Side-chain changes in a nanobody directed at a bacterial nuclease-like protein

The surface covered by this nanobody was a patchwork of strands, loops and helical segments, with nonpolar side chains lying among polar and charged ones. It belonged to the Phage-Barnase-EndoU-ColicinE5/D-RelE like nuclease 2 domain-containing protein of Candidatus Desantisbacteria. All structures and binding effects described here were computed, and none was measured.

The target sequence, possibly a single domain of that protein, was: MENHLDIVYSINGIPIRLTRERWFHIIENHDDLAGYYEDVLSTIEEPDIIIPGYGGTLIAIKGMGTKHYLGVIYKEYPFKKDGFVLSAYFTSKIDRRKAIWPVKS

The starting nanobody, 122 residues long, was: QVQLQESGGGLVQPGGSLRLSCAASGFTSSIPIMYWVRQAPGEGREWVSVITLRTGLTYYADSVKGRFTIARDNVKNTLYLLMDSLKSDDTAVYYCAAVTVNRRARTPEDHWGQGTQVTVSS

Predicted starting complex, target first:
Amino acid sequence: MENHLDIVYSINGIPIRLTRERWFHIIENHDDLAGYYEDVLSTIEEPDIIIPGYGGTLIAIKGMGTKHYLGVIYKEYPFKKDGFVLSAYFTSKIDRRKAIWPVKS
Amino acid sequence: QVQLQESGGGLVQPGGSLRLSCAASGFTSSIPIMYWVRQAPGEGREWVSVITLRTGLTYYADSVKGRFTIARDNVKNTLYLLMDSLKSDDTAVYYCAAVTVNRRARTPEDHWGQGTQVTVSS
């Protein structure tokens, strides 16, 4: 069992793991994310939208300001009640037409 | 009160098809996950298929992938399991389940149906 692990529940109620090793890998590749560890976790818990990613991944997106969004890439295994964070990034544009949650009425 | 009621089980020949239904009622909040589990005689429970209702994604155990299809009728609030190319190894009691999240406690709660028997005669 890893001693350096945080877990948050996605909107599907799935526990999503973020290890310290994974976090260091993320900020090595995206140094503008340093200092945003808690924002990454909260984006999984309380996203504004979710869009599909590659390979069956999901991207949770949360607004951080005008034209400033945090995207968090994660994977769910609902049959195992397990999931994990793969990566994160900032972006200035999102395609809301790709959203699979929330569903527009 | 929360209820899940399965139907559609029965006796079928190998290679045959069945459609299981699970009617959900009494839920006061949206249900993020519904799934099918089966239990063969003398065996533990085995997950079969999952649908994440908020995102519309479907998942299958390797043993049933390509043969079974999970689907939801949002109007009737009914979950289905379409079972094709049935094998004797599929003989089991099939249970429908739903996971809800208690908003106050923020903990998941599993709800189970009574089960429906599927028997594939060899």

Residues were numbered sequentially along each chain, without an antibody numbering scheme. In the starting model, the binder's CDR1 loop lay against target Asn12 and Ile14, and CDR2 reached across target Ile11, Asn12, Leu58, Pro78, Phe79 and Ile100. Trp47 of the binder's framework also met Phe79, while CDR3 formed salt bridges to target Glu45 and Lys81. Each variant was made from the best design so far, the incumbent, and compared with it. All mutations were in the binder.

With leucine in place of both Val50 and Thr55 in CDR2, the complex was predicted to hold together far less tightly than that of the starting design. Val50 had rested on target Pro78 and Phe79, while Thr55 had hydrogen-bonded to target Asn12 and touched Ile100. The variant could not be placed reliably on the target. Leucine is larger than either residue and has no hydroxyl, so crowding and the missing hydrogen bond were both plausible causes.

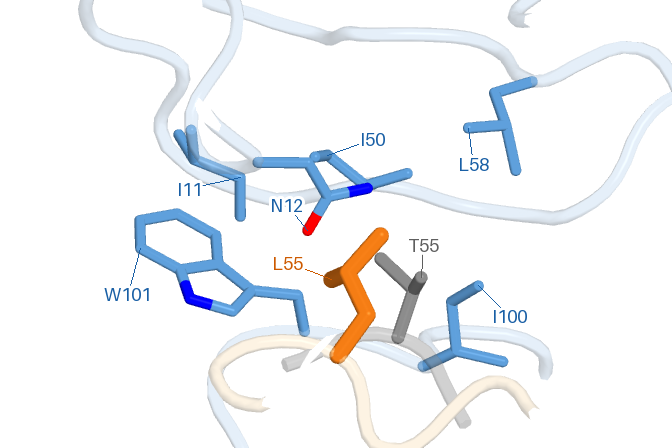
Leucine (orange) in place of Thr55 (gray), with target residues including Asn12 and Ile100 in blue. Each close-up shows one of several predicted models, with close polar atoms joined by dashes; the text goes by what most predictions agree on, which may be fewer bonds.

Against the incumbent, a variant with isoleucine in place of Thr52 and proline in place of Arg54 was computed to bind far worse. In CDR2, Thr52 had touched target Asn12 and Pro78, and Arg54 had lain along target Ile11 and hydrogen-bonded to its backbone. No dependable binding orientation emerged. Isoleucine adds nonpolar bulk and proline restricts the backbone, so either could have distorted the loop.

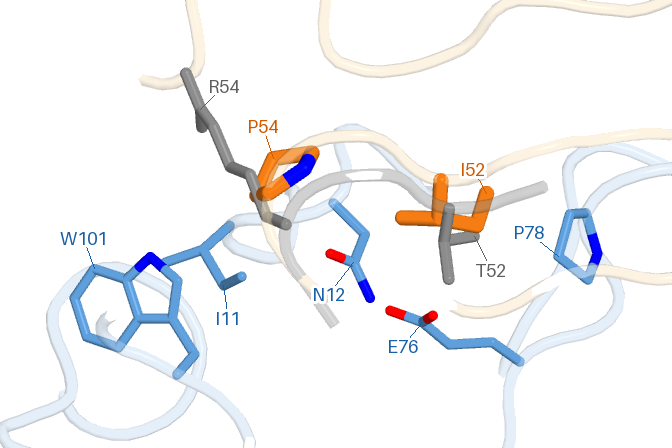
Isoleucine in place of Thr52 and proline in place of Arg54, with target Ile11, Asn12 and Pro78.

Phenylalanine in place of Tyr59 was expected to make the binder far less potent than the incumbent. This CDR2 tyrosine had leaned on target Pro78, and without its hydroxyl the complex could not be modelled with confidence. Because phenylalanine keeps the ring, the contact with proline did not explain so large a loss.

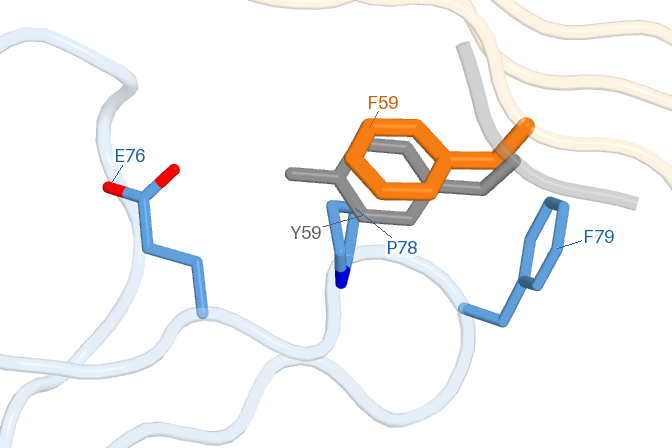
Phenylalanine in place of Tyr59, with target Glu76, Pro78 and Phe79.

With phenylalanine in place of Leu57 in CDR2 and lysine in place of Asp110 in CDR3, the modelled complex was less tight than the incumbent's. Leu57 had contacted target Leu58 and Ile100, and Asp110 had formed a salt bridge with target Lys81. The nanobody now sat differently, with Phe57 against target Ala34 and Gly35 and Lys110 paired with target Glu28. Repulsion from Lys81 may have encouraged the move, although the larger ring could also have contributed.

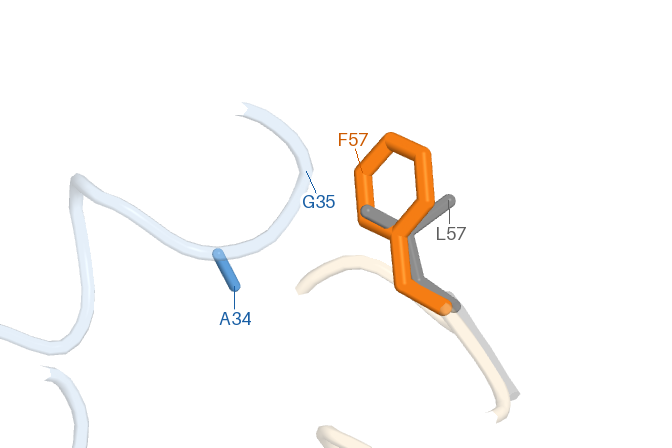
Phenylalanine in place of Leu57, with target Ala34 and Gly35 and the old binder superimposed on the new pose.

Compared with the incumbent, a variant with phenylalanine in place of both Thr55 and Leu57 was predicted to bind far worse. Both original side chains had touched target Ile100, and no convincing complex was found for their replacements. Two rings may have been too much for that shared space, and the hydroxyl that had bonded to target Asn12 was also gone.

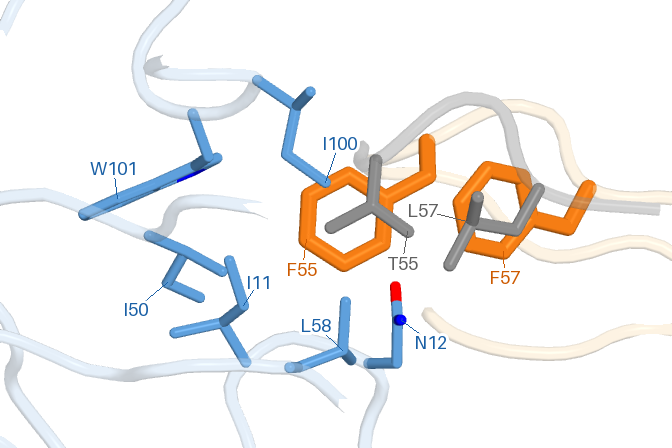
Phenylalanine in place of Thr55 and Leu57, with target Asn12, Leu58 and Ile100.

Histidine in place of Arg106 in CDR3 was expected to leave the binder about as potent as the incumbent. The arginine's salt bridge to target Glu45 gave way to a glancing contact with target Tyr9. The bridge apparently contributed little, as often happens when water competes for surface charges. The mutation was not retained.

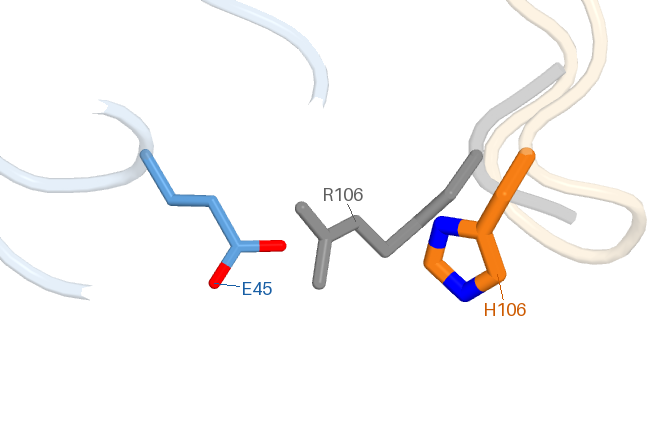
Histidine in place of Arg106, with target Glu45.

With isoleucine in place of Val50 and aspartate in place of Tyr59, the computed complex was far weaker than the incumbent's. Both original residues had lain against target Pro78, with Val50 also reaching Phe79, and the variant had no well-defined position. A short, charged aspartate seemed a poor partner for the nonpolar proline ring, but its effect could not be separated from that of the isoleucine.

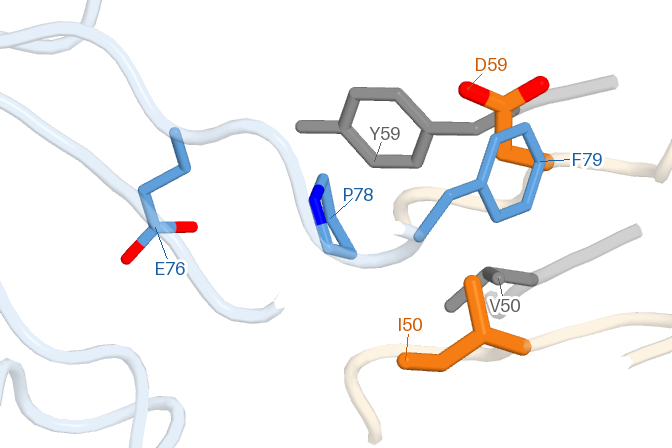
Isoleucine in place of Val50 and aspartate in place of Tyr59, with target Glu76, Pro78 and Phe79.

Relative to the incumbent, asparagine in place of Thr52 and histidine in place of Arg54 gave far worse predicted binding. The model was too uncertain to show what became of the threonine's contacts with target Asn12 and Pro78 or the arginine's with target Ile11. Both replacements were polar, which suggested that shape or reach mattered at one or both positions.

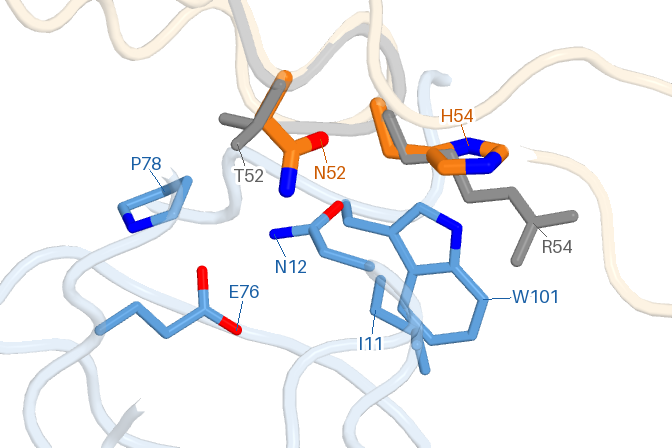
Asparagine in place of Thr52 and histidine in place of Arg54, superimposed on the incumbent's pose, with target Ile11, Asn12 and Pro78.

Arginine in place of Val50 was expected to render the binder far less potent than the incumbent. The compact valine had fitted against target Pro78 and Phe79, whereas the arginine variant found no reliable fit. This single mutation suggested that the nonpolar patch could not accommodate a long, charged side chain.

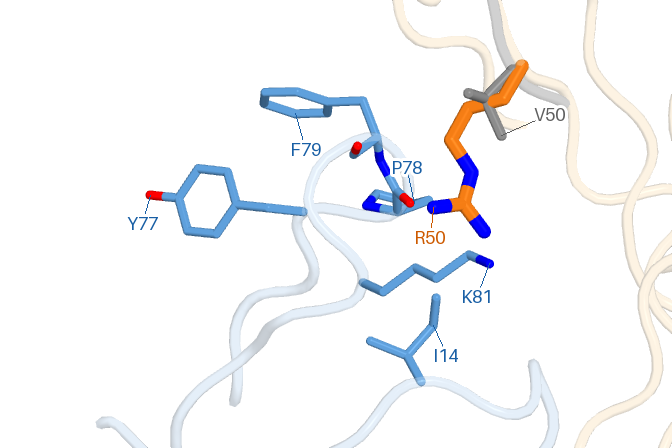
Arginine in place of Val50, superimposed on the incumbent's pose, with target Pro78, Phe79 and Lys81.

With phenylalanine in place of Tyr35 and arginine in place of Tyr59, the complex was predicted to be far less tight than the incumbent's. Tyr35 in CDR1 had only grazed target Lys81, while Tyr59 had rested on target Pro78. The new contacts could not be assigned with confidence. The earlier sensitivity of position 59 made arginine a likely cause, without clearing the mutation at 35.

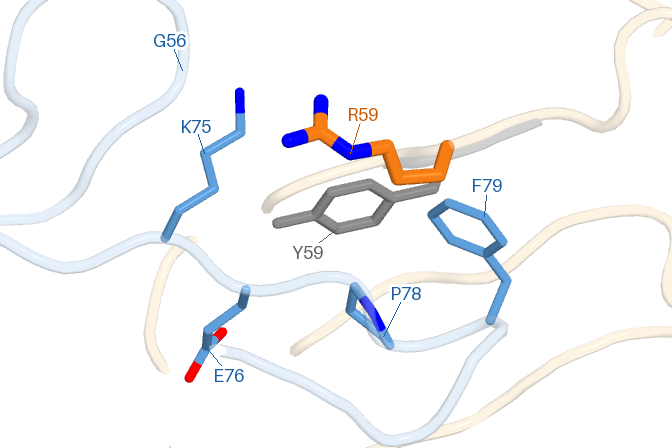
Arginine in place of Tyr59, superimposed on the incumbent's pose, with target Glu76, Pro78 and Phe79.

Against the incumbent, a variant with histidine in place of both Thr52 and Thr55 was computed to bind far worse. Both threonines had met target Asn12, the first by packing and the second through a hydrogen bond. The variant's placement was uncertain, perhaps because two imidazole rings could not gather as closely around the asparagine.

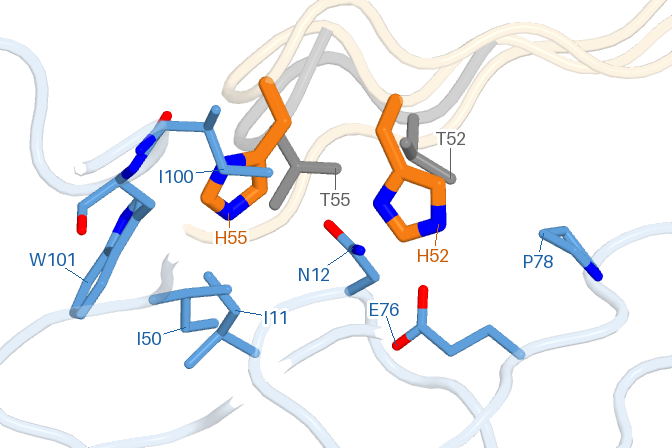
Histidine in place of Thr52 and Thr55, superimposed on the incumbent's pose, with target Asn12, Pro78 and Ile100.

Tryptophan in place of Arg54, together with lysine in place of Tyr59, was expected to leave the binder far less potent than the incumbent. A rigid ring replaced the flexible arginine beside target Ile11, a charged chain replaced the ring on target Pro78, and no trustworthy complex resulted. Either mutation could have been responsible. The starting design was still the incumbent.

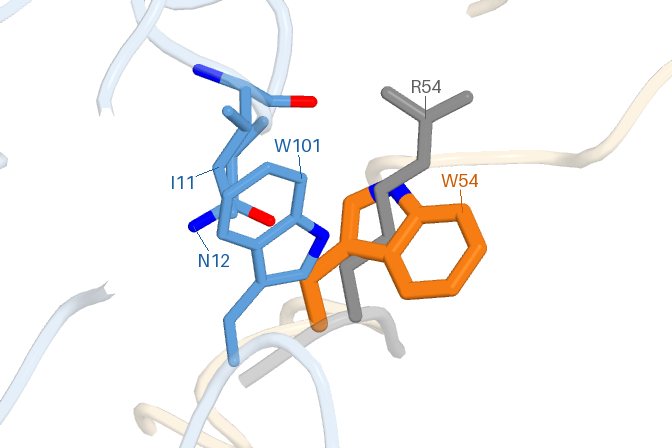
Tryptophan in place of Arg54, with target Ile11, Asn12 and Trp101.

With glycine in place of Arg54 and tyrosine in place of Val99, the complex was predicted to be tighter than the incumbent's. The arginine's contacts with target Ile11 were exchanged for a hydrogen bond from the Gly54 backbone to target Asn12, and the backbone of binder Thr55 gained another to the same residue. In CDR3, Val99 had made no lasting contact, but Tyr99 lay against target Lys81, which also gained a hydrogen bond with binder Tyr35. Binder Ile33 and Val50 lost touch with target Asn12 and Pro78, respectively. Glycine may have let the loop settle around the asparagine, and the tyrosine ring may have suited the lysine's hydrocarbon stem, but neither mutation was tested alone. Both passed into the new incumbent.

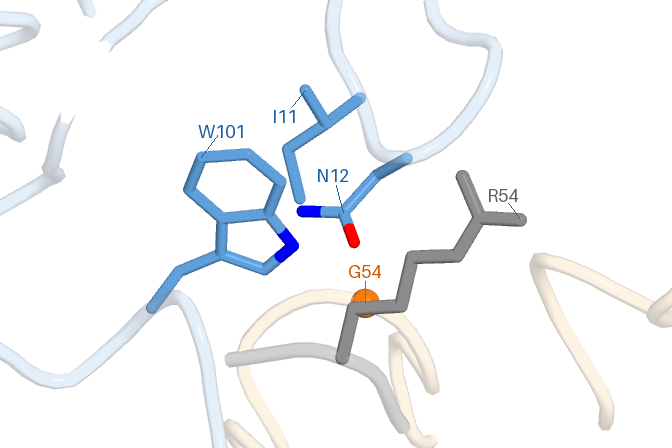
Glycine in place of Arg54, with target Ile11, Asn12 and Trp101.

Compared with this incumbent, a variant with leucine in place of Tyr99 was modelled as binding worse. Leucine gave up the contact with target Lys81 and only brushed target Gly13. Binder Val50 regained target Pro78, but binder Ile33 lost target Ile14. The branched side chain may have occupied space without supplying useful contacts, and it was not kept.

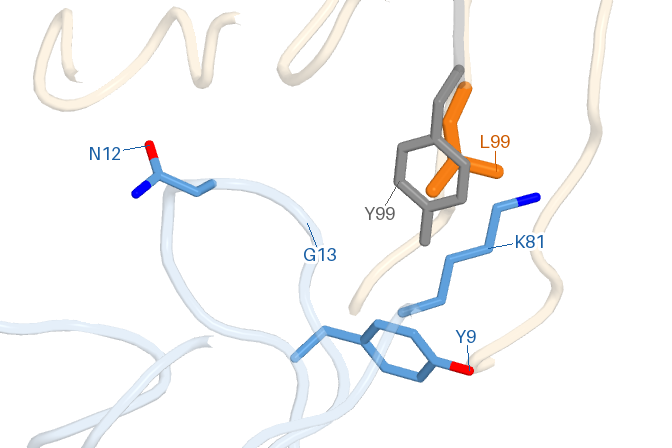
Leucine in place of Tyr99, with target Gly13 and Lys81.

Glycine in place of Tyr99 was expected to leave the binder roughly as potent as the incumbent. Gly99 made no persistent contact, target Lys81 lost its hydrogen bond with binder Tyr35, and binder Ile33 again parted from target Ile14. However, binder Arg103 gained hydrogen bonds to the backbone of target Tyr9 and Ser10, and binder Thr55 reached target Ile50. The ring was therefore dispensable, perhaps because glycine allowed a compensating adjustment of CDR3 that leucine did not. The incumbent kept Tyr99.

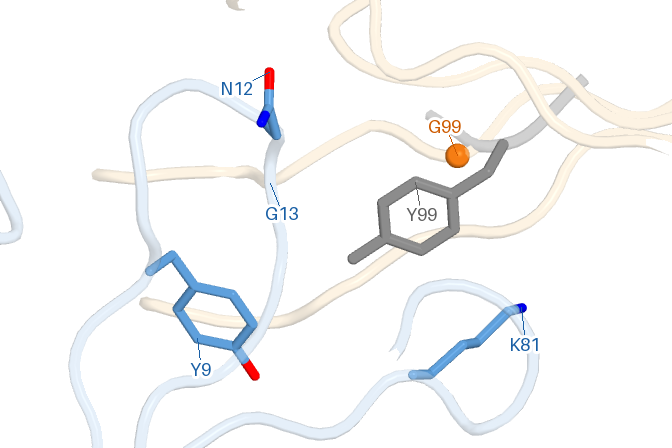
Glycine in place of Tyr99, with target Tyr9, Gly13 and Lys81.

With alanine in place of Pro32 in CDR1, the computed complex was tighter than the incumbent's. Proline had pressed against target Asn12, whereas alanine only skimmed Asn12 and Gly13. The gains appeared elsewhere, as binder Ile33 met target Pro78 and binder Thr55 packed against Asn12. A smaller, less constrained residue may have let these side chains seat more closely. This variant became the incumbent.

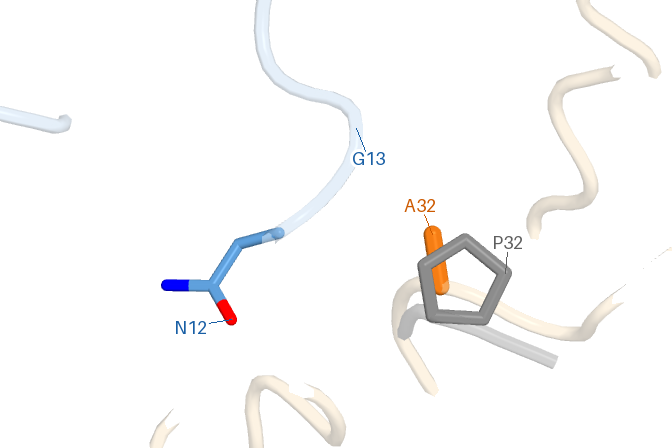
Alanine in place of Pro32, with target Asn12 and Gly13.

Relative to that incumbent, isoleucine in place of Ala32 and alanine in place of Ile33 gave far worse predicted binding. Ile32 made fuller contact with target Asn12 and Gly13, but Ala33 kept none of the packing on target Ile14 and Pro78, and binder Val101 lost target Gly13. Bulk at 32 evidently could not stand in for bulk at 33, although crowding and lost packing could not be told apart as causes. Neither mutation was retained.

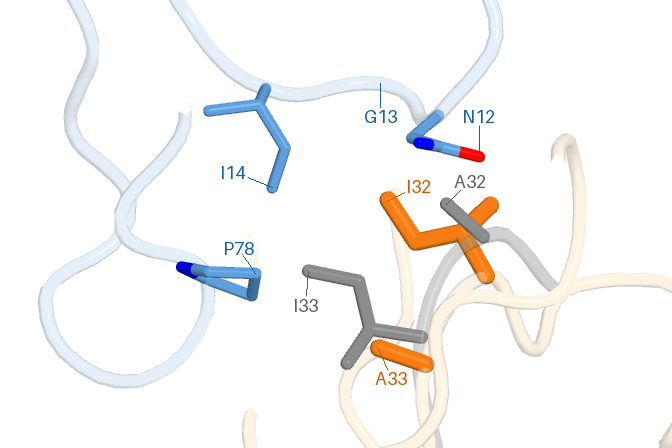
Isoleucine in place of Ala32 and alanine in place of Ile33, with target Asn12, Gly13, Ile14 and Pro78.

The best design thus carried alanine in place of Pro32, glycine in place of Arg54 and tyrosine in place of Val99. It was predicted to bind far better than the starting design, and its interface was modelled with confidence.

Its sequence was: QVQLQESGGGLVQPGGSLRLSCAASGFTSSIAIMYWVRQAPGEGREWVSVITLGTGLTYYADSVKGRFTIARDNVKNTLYLLMDSLKSDDTAVYYCAAYTVNRRARTPEDHWGQGTQVTVSS

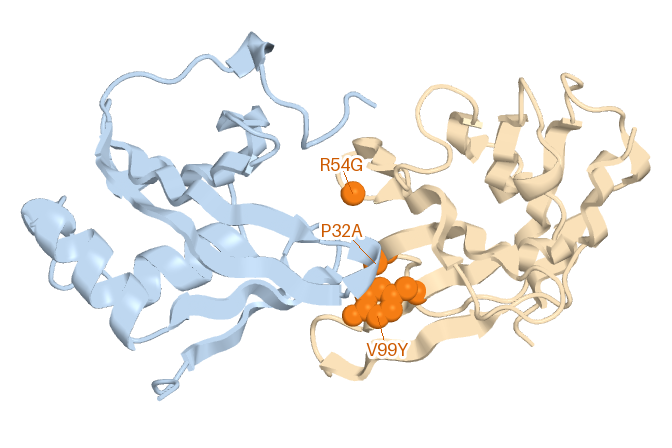
The whole final complex, with the target in pale blue, the binder in pale orange and the side chains that differ from the start as orange spheres.

Taken together, the predictions favored a close nonpolar fit over target Ile14, Pro78 and Phe79, supplied by binder Ile33, Trp47, Val50 and the ring of Tyr59. Around target Asn12 they favored small residues: Ala32, Thr52, Gly54 and Thr55, the last two offering backbone hydrogen bonds and Thr55 its hydroxyl as well. Binder Leu57 covered target Ile100. Target Lys81 was held by binder Tyr35, Tyr99 and the negative charge of Asp110, while binder Val101 and Arg103 added packing and hydrogen bonds along the stretch from target Tyr9 to Gly13.

The predictions tolerated histidine at binder position 106 and glycine at 99, but disfavored arginine at 50, leucine at 99 and even the removal of the hydroxyl from Tyr59. On the less direct evidence of paired mutations, they also argued against larger side chains at 32, 50, 52, 55 and 57, a shortened one at 33, and a positive charge at 110 facing target Lys81.